# Side chains at the interface of a minibinder and a Sel1 repeat protein

The starting design is a 69-residue minibinder that lays two helices and an N-terminal loop against a Sel1 repeat family protein from *Hyphomonas*.

Target sequence: MMNGVGLFQEAITLVASDRGGNALLRGADMMRRAADAGHIAAANNYGAMLHAGRVVRQDLVAARAYYHQAASAGHPTGLFNLGFMCFHGLGGAADHRRARFLFLRAAQQDETDAITYLGLMLMSGQGGEADPAAARNWWSRGAALGNSRCAFNLGIAHAGGHGSPQDLVKAWRWFRQSERLGNTQAAKELRRLELAMSAEEQDRAFRRAG

Starting binder: MFKFYRNNSKHYNADEKKKKELGELFDEVKKLAKKGDEESIKKAEKLLKKLYAKAIIMLATGGIYFFFD

In silico complex, binder last:
């Protein structure tokens, strides 16, 4: 019997080979066996296969259980995935308090999708008290790590005056950063802002930072 | 390690009614911006604040401004 590491390595090889359905099915089975043997990344990956339902039949209850296995070991993507399930009530009851805790643990390991969700929950007070300043701090960290959604959300927050006065120049600069990081939706927001910005605001926004 | 969870975010797509609501607010912003006078620009800025206030709430409830995959 192959151990969990060997099963995981073979599963990755089969999935990456792109040799067709039989290789994908064998890869998924080997990933499941690796997860069942205690391999933490395999638990996360097989949970994701069950969540997506593309290689194997979707099973959200089982997906949540495999994510829990990975999250219990502190796996940052597993923490995020379990948090996501708890946030949306997938494979079990919604639990915003638990989702916020799981996102916090993942965010502390620089899992930037968790940073994105944690910032949203802090901004709105889901699963705990609202803390817009903490949300902006977390999103700034996520943007610095290259996450375009964190930059986009900072643009939204400054444009809407969430936890700070409305500042269309800061909003424009954050949407610009989001666009540079690959978010094509940010270009639409830049055009929206420019229609309503004063000439003075546009001059400040377009000027190079010195 | 894998990005499987990112593909699954699609089933939390934005509410079409709320997308339409935001679009209507932006149409009014465009009308005011086209007028271009100082009073109309101030009104446009207030409507943008309202638009983006709705956007962040909708994102927080699993809504409209989640990144398109």
């Amino acid at each position: 019997m192959m151990n969990g590491v060997g099963l995981f390595q073979e599963a990755i090889t089969l999935v990456a080979s792109d040799r067709g359905g039989n290789a994908l099915l064998r890869g998924a089975d080997m990933m499941r066996r690796a997860a069942d043997a205690g391999h933490i990344a395999a638990a996360n990956n097989y949970g994701a296969m069950l969540h997506a339902g593309r290689v194997v039949r979707q099973d959200l209850v089982a997906a949540r259980a495999y994510y829990h296995q990975a999250a219990s070991a502190g796996h940052p993507t597993g923490l995020f995935n379990l948090g996501f399930m708890c946030f949306h009530g997938l494979g079990g009851a919604a639990d915003h308090r638990r989702a916020r805790f799981l996102f916090l643990r993942a965010a502390q390991q620089d899992e930037t999708d968790a940073i994105t969700y944690l910032g949203l929950m802090l901004m709105s007070g889901q699963g705990g008290e609202a803390d817009p300043a903490a949300a902006r701090n977390w999103w700034s960290r996520g943007a610095a790590l290259g996450n375009s959604r964190c930059a986009f959300n900072l643009g939204i927050a400054h444009a809407g005056g969430h936890g700070s006065p409305q500042d269309l120049v800061k909003a424009w600069r954050w949407f610009r950063q989001s666009e540079r990081l690959g978010n094509t939706q940010a270009a639409k927001e830049l055009r929206r802002l420019e229609l309503a910005m004063s000439a003075e605001e546009q001059d400040r926004a377009f000027r190079r930072a010195g | 390690m894998f990005k499987f969870y990112r593909n699954n975010s699609k089933h939390y797509n934005a509410d079409e009614k709320k997308k339409k609501e935001l679009g209507e607010l932006f149409d009014e912003v465009k009308k005011l911006a086209k007028k271009g006078d100082e009073e109309s620009i101030k009104k446009a800025e207030k409507l943008l604040k309202k638009l983006y206030a709705k956007a962040i709430i909708m994102l927080a409830t699993g809504g409209i401004y989640f990144f398109f995959d």

The binder's loop rests near target Asn45, Phe80 and Asp113. Its first helix runs from target Phe84 to Leu195, and its second covers Leu120, Ile156 and Leu168. All structures and binding effects are computational predictions, with no experimental measurement behind them.

Each variant is built on the template, the best design so far. Substituted residues are the binder's, and the partners they touch are the target's. Because substitutions come in groups, explanations are inferences.

## The helices and the target's C-terminal region

The first variant combines Phe26→Glu, Ala33→Leu and Glu45→Lys. Phe26 lies against Arg192 and Leu195, Ala33 touches Leu195, and Glu45 sits near the like-charged Glu201. Predicted affinity goes up, and this becomes the template. In a shifted pose, Glu26 forms salt bridges with Lys188 and Arg192, Lys45 pairs with Glu201, and Leu33 also reaches Ala196. Better charge matching is a likely contributor.

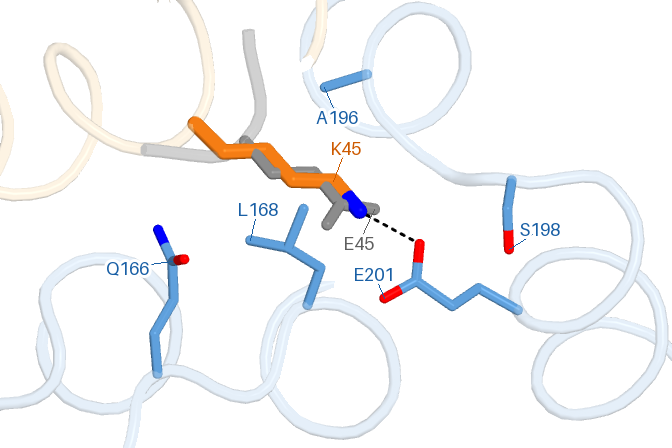
Glu45→Lys near target Gln166, Leu168 and Glu201, with the old side chain gray, the new one orange and target residues blue. Each close-up shows one of several predicted models, with close polar atoms joined by dashes; the text follows the consensus of the predictions, so the two can differ.

Arg6→Gln, Tyr12→Phe and Leu33→Phe alter an arginine now without a steady partner, a tyrosine on Phe84, His88 and Leu90, and the leucine on Leu195 and Ala196. With the template as baseline, they sharply lower predicted affinity. Phe33 keeps both partners, but Phe12 retains only His88, and binder Lys45 loses its backbone hydrogen bond to Gln166. The accompanying shift in pose may seat both ends less well.

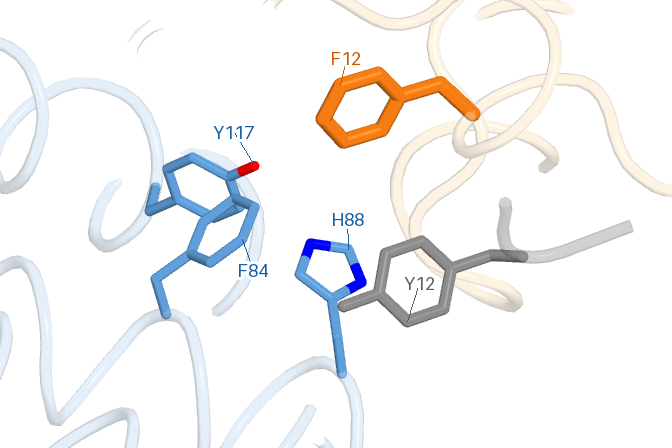
Tyr12→Phe near target Phe84 and His88, with the old binder laid onto the new pose.

## The second helix and the flanking loops

Ala53→Trp and Ile64→Pro replace an alanine grazing His162 and an isoleucine resting on His51 and Phe84. In silico, affinity improves, and both are carried forward. Trp53 lies against Met123 and His162, and binder Ile56 also reaches Met123. Since Pro64 has no steady partner, the indole's broader coverage is the more evident explanation.

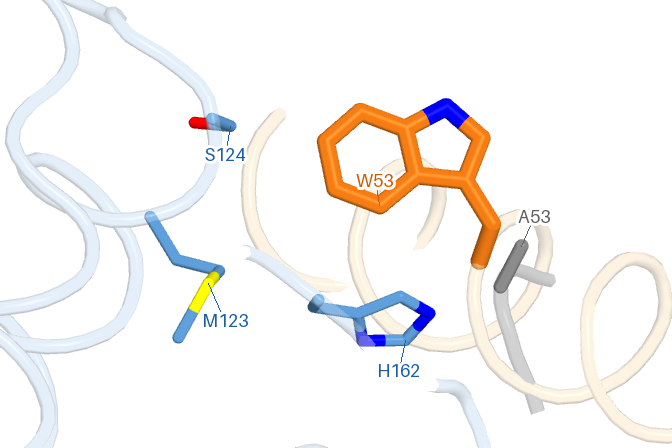
Ala53→Trp with target Met123, Ser124 and His162.

Of the residues changed by Asn7→Phe, Glu26→Pro and Asp69→Gln, only Glu26 has steady contacts, its salt bridges. The model expects binding to fall steeply and cannot place the binder reliably. Proline removes the charge and may distort the first helix.

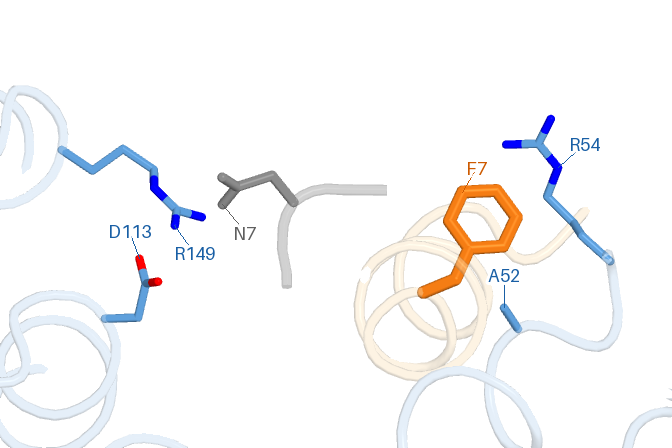
Asn7→Phe laid onto the earlier pose, with target Ala52, Arg54 and Asp113.

Leu33→Ile, Leu59→Ala and Ala60→Asn affect the contact with Leu195 and Ala196, the packing on Leu120, and a backbone hydrogen bond to Gln126, respectively. Predicted binding deteriorates greatly. Ile33 and Ala59 keep their partners, but Asn60 loses the hydrogen bond and only brushes His88, suggesting that the helix end is displaced.

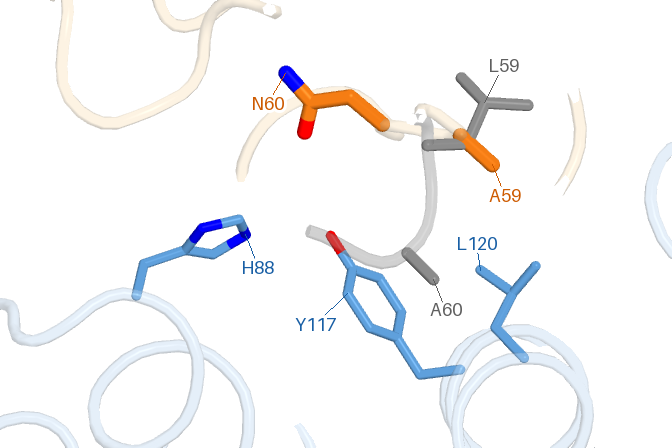
Ala60→Asn and Leu59→Ala near target His88 and Leu120, with the old binder laid onto the new pose.

Phe4→Tyr, Leu59→Pro and Phe68→Leu change an unengaged loop residue, the leucine on Leu120 and a ring skimming Arg149. With these made, binding is likely to be poorer. Tyr4 finds Ala52 and Arg54, and Leu68 finds Ile12, but Pro59 leaves Leu120, perhaps because proline disturbs the helix.

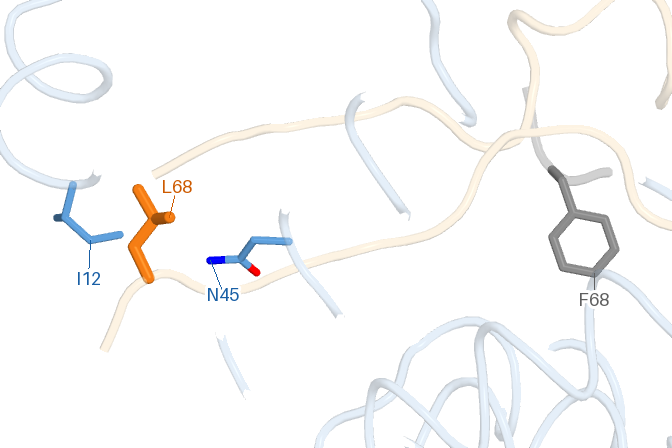
Phe68→Leu with target Ile12 and Asn45, the old binder laid onto the new pose.

Glu26→Tyr, Ala60→Ile and Phe68→Ile involve the salt-bridging glutamate, the alanine at Gln126 and the ring near Arg149. Predicted affinity goes far down, and no dependable pose emerges. Lost charge pairing and crowding at position 60 are both plausible causes.

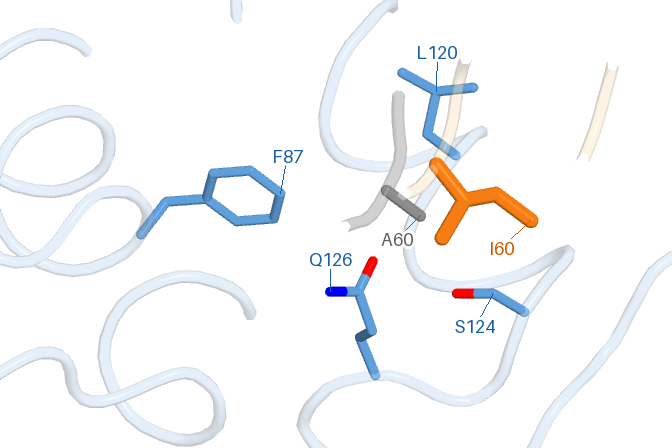
Ala60→Ile with target Phe87, Leu120 and Gln126.

Glu26→Arg, Leu33→Ser and Phe67→Leu replace the same glutamate, the leucine on Leu195 and Ala196, and a ring with no regular partner. Against the template, they lower predicted affinity. Arg26 puts positive charge beside Arg192, Ser33 keeps only Leu195, and Leu67 stays unengaged. Repulsion and thinner packing probably both count.

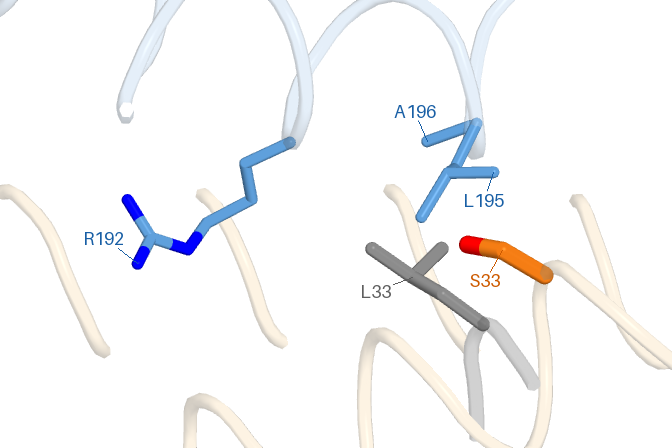
Leu33→Ser with target Arg192, Leu195 and Ala196.

Leu59→Gln, Thr61→Asn and Tyr65→Glu act on the leucine over Leu120, a threonine grazing Gln126 and an unengaged tyrosine. Computed affinity improves, giving a new template. Gln59 still covers Leu120 and adds a hydrogen bond to Asn153, while Asn61 and Glu65 barely reach the target. Glutamine seems to suit this partly polar site, though new packing elsewhere, including binder Pro64 on Tyr117, may help.

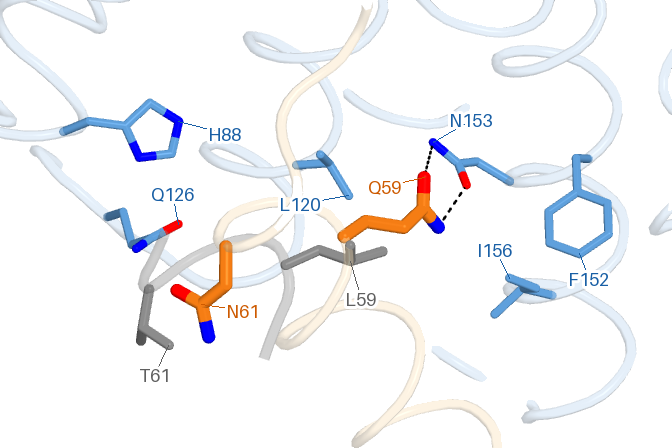
Leu59→Gln and Thr61→Asn with target His88, Leu120 and Asn153.

Leu33→Glu and Ala60→Gln replace the leucine on Leu195 and Ala196 and an alanine now just touching Phe87 and Leu120. The model expects binding to fall sharply and settles on no credible pose. A carboxylate probably suits the nonpolar patch poorly, and glutamine may be too large for position 60.

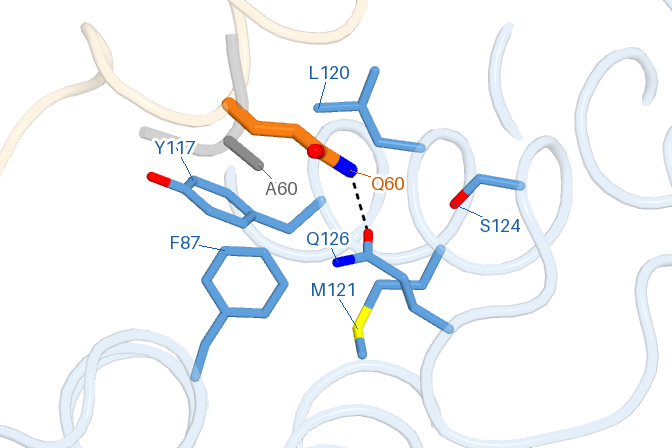
Ala60→Gln with target Phe87, Leu120 and Gln126.

## The N-terminal loop and the central surface

Phe2→Trp, Leu51→Ala and Pro64→Trp alter residues lying, respectively, on Val15, Asn45 and Met49, on Arg192, and on Tyr117 and Arg149. Predicted binding deteriorates. Trp2 hydrogen-bonds to Asn45 and Trp64 to Tyr117, but each gives up its other partners, and Ala51 loses Arg192. The new bonds apparently do not repay the lost packing.

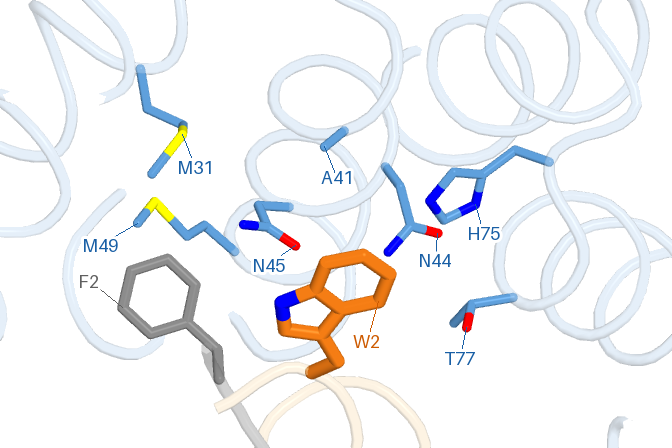
Phe2→Trp with target Asn45 and Met49.

Phe2→Lys, Lys3→Val and Ala55→Met change that same phenylalanine, a lysine without steady contacts and an alanine barely reaching Ile156. With these made, binding is likely to be better, and the template is updated. The loop resettles, with Lys2 forming salt bridges to Glu111 and Asp113, Val3 resting on Ala48, His51 and Ala52, and the backbone of binder Met1 bonding to Asn44 and Asn81. Met55 packs against Ile156. Matching charged and nonpolar side chains to neighbouring patches plausibly anchors the loop.

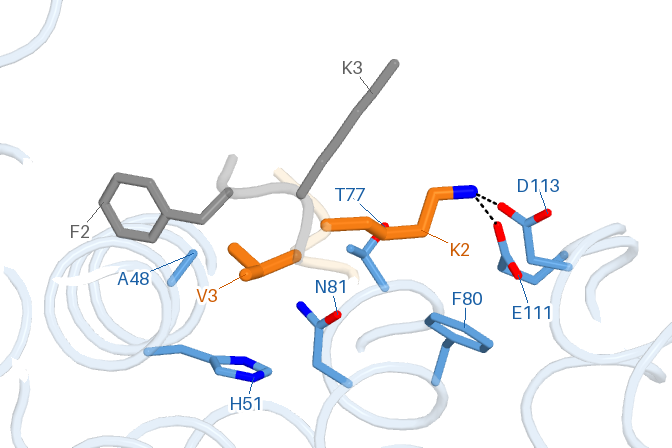
Phe2→Lys and Lys3→Val with target Ala48, His51, Glu111 and Asp113, the old binder laid onto the new pose.

Leu51→Phe, Tyr52→Asp and Gly63→Ala involve the leucine on Arg192, a tyrosine that spans Ile156, Ala159, Gly160 and Phe175 while hydrogen-bonding to Glu189, and a glycine skimming Phe87, His88 and Tyr117. Predicted affinity drops greatly, leaving the pose uncertain. Aspartate would strip away the ring's packing and bring negative charge toward Glu189.

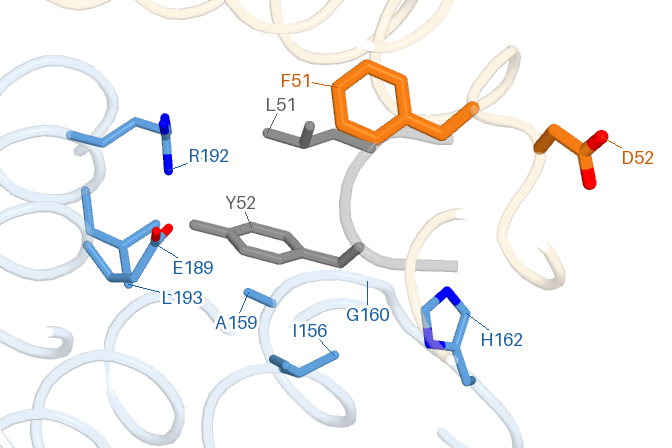
Tyr52→Asp and Leu51→Phe laid onto the earlier pose, with target Ile156, Glu189 and Arg192.

Lys2→Tyr and Ile56→Leu replace the lysine paired with Glu111 and Asp113 and the isoleucine on Leu120, Met123 and Ile156. Relative to the template, they lower predicted affinity. Leu56 adds Trp139 and Asn153, but Tyr2 keeps only Thr77, and binder Met1 loses its backbone bonds. A loosened loop probably outweighs the extra packing.

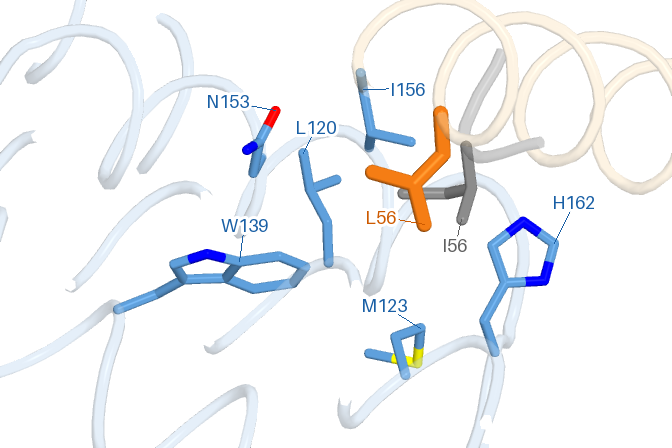
Ile56→Leu with target Leu120, Met123, Trp139 and Ile156.

Ala60→Asn, Asn61→Gln and Phe68→Leu change the alanine again backbone-bonded to Gln126, an asparagine grazing Phe87 and Gln126, and a ring now on Arg149, Phe152 and Gln185. In silico, affinity declines. Asn60 hydrogen-bonds to Ser124 and Gln126, but Gln61 disengages and Leu68 has only a backbone bond to Arg149. Lost aromatic packing and fewer N-terminal contacts may explain the decline.

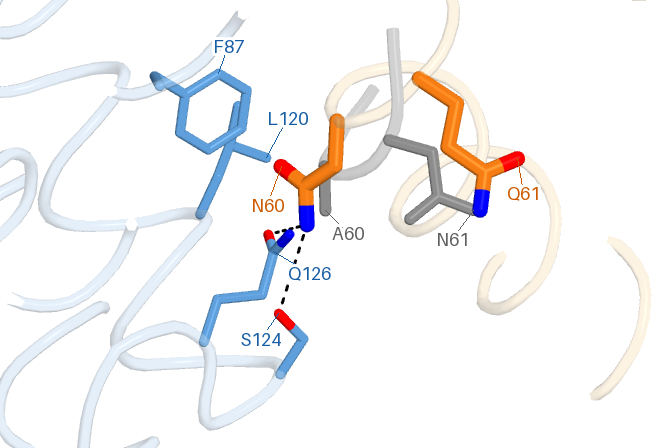
Ala60→Asn and Asn61→Gln with target Phe87, Ser124 and Gln126.

## What the target asks of a binder

The best design is the template that gained Phe2→Lys, Lys3→Val and Ala55→Met. It is predicted to bind far better than the start, with a confidently modelled interface.

Its sequence: MKVFYRNNSKHYNADEKKKKELGELEDEVKKLLKKGDEESIKKAKKLLKKLYWKMIIMQANGGPEFFFD

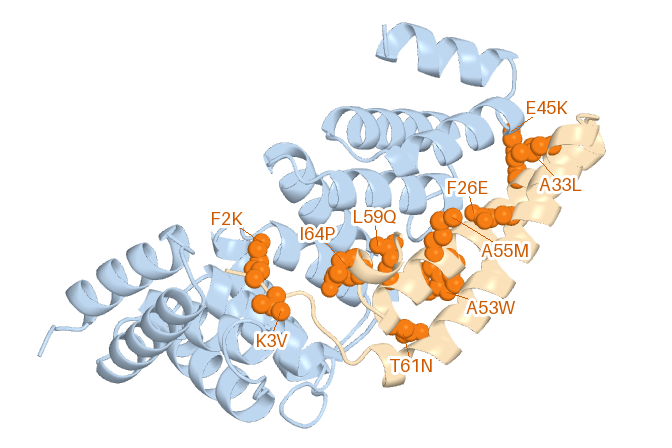
The final complex, with the target pale blue, the binder pale orange and side chains that differ from the start as orange spheres.

The predictions favor matched charges: binder Lys2 at target Glu111 and Asp113, Glu26 at Lys188 and Arg192, and Lys45 at Glu201. Between these, they favor binder Tyr52, Trp53, Met55 and Ile56 covering the target surface around Met123 and Ile156, with Gln59 reaching Asn153. Binder Val3, Leu33, Leu51, Pro64 and Phe68 supply further nonpolar packing.

Position 60 appears to prefer alanine, as every variant enlarging it fares worse, although never in isolation. The predictions also argue against proline within the helices, losing the negative charge at 26, polar residues at 33, aspartate at 52, and trading broad packing for isolated hydrogen bonds.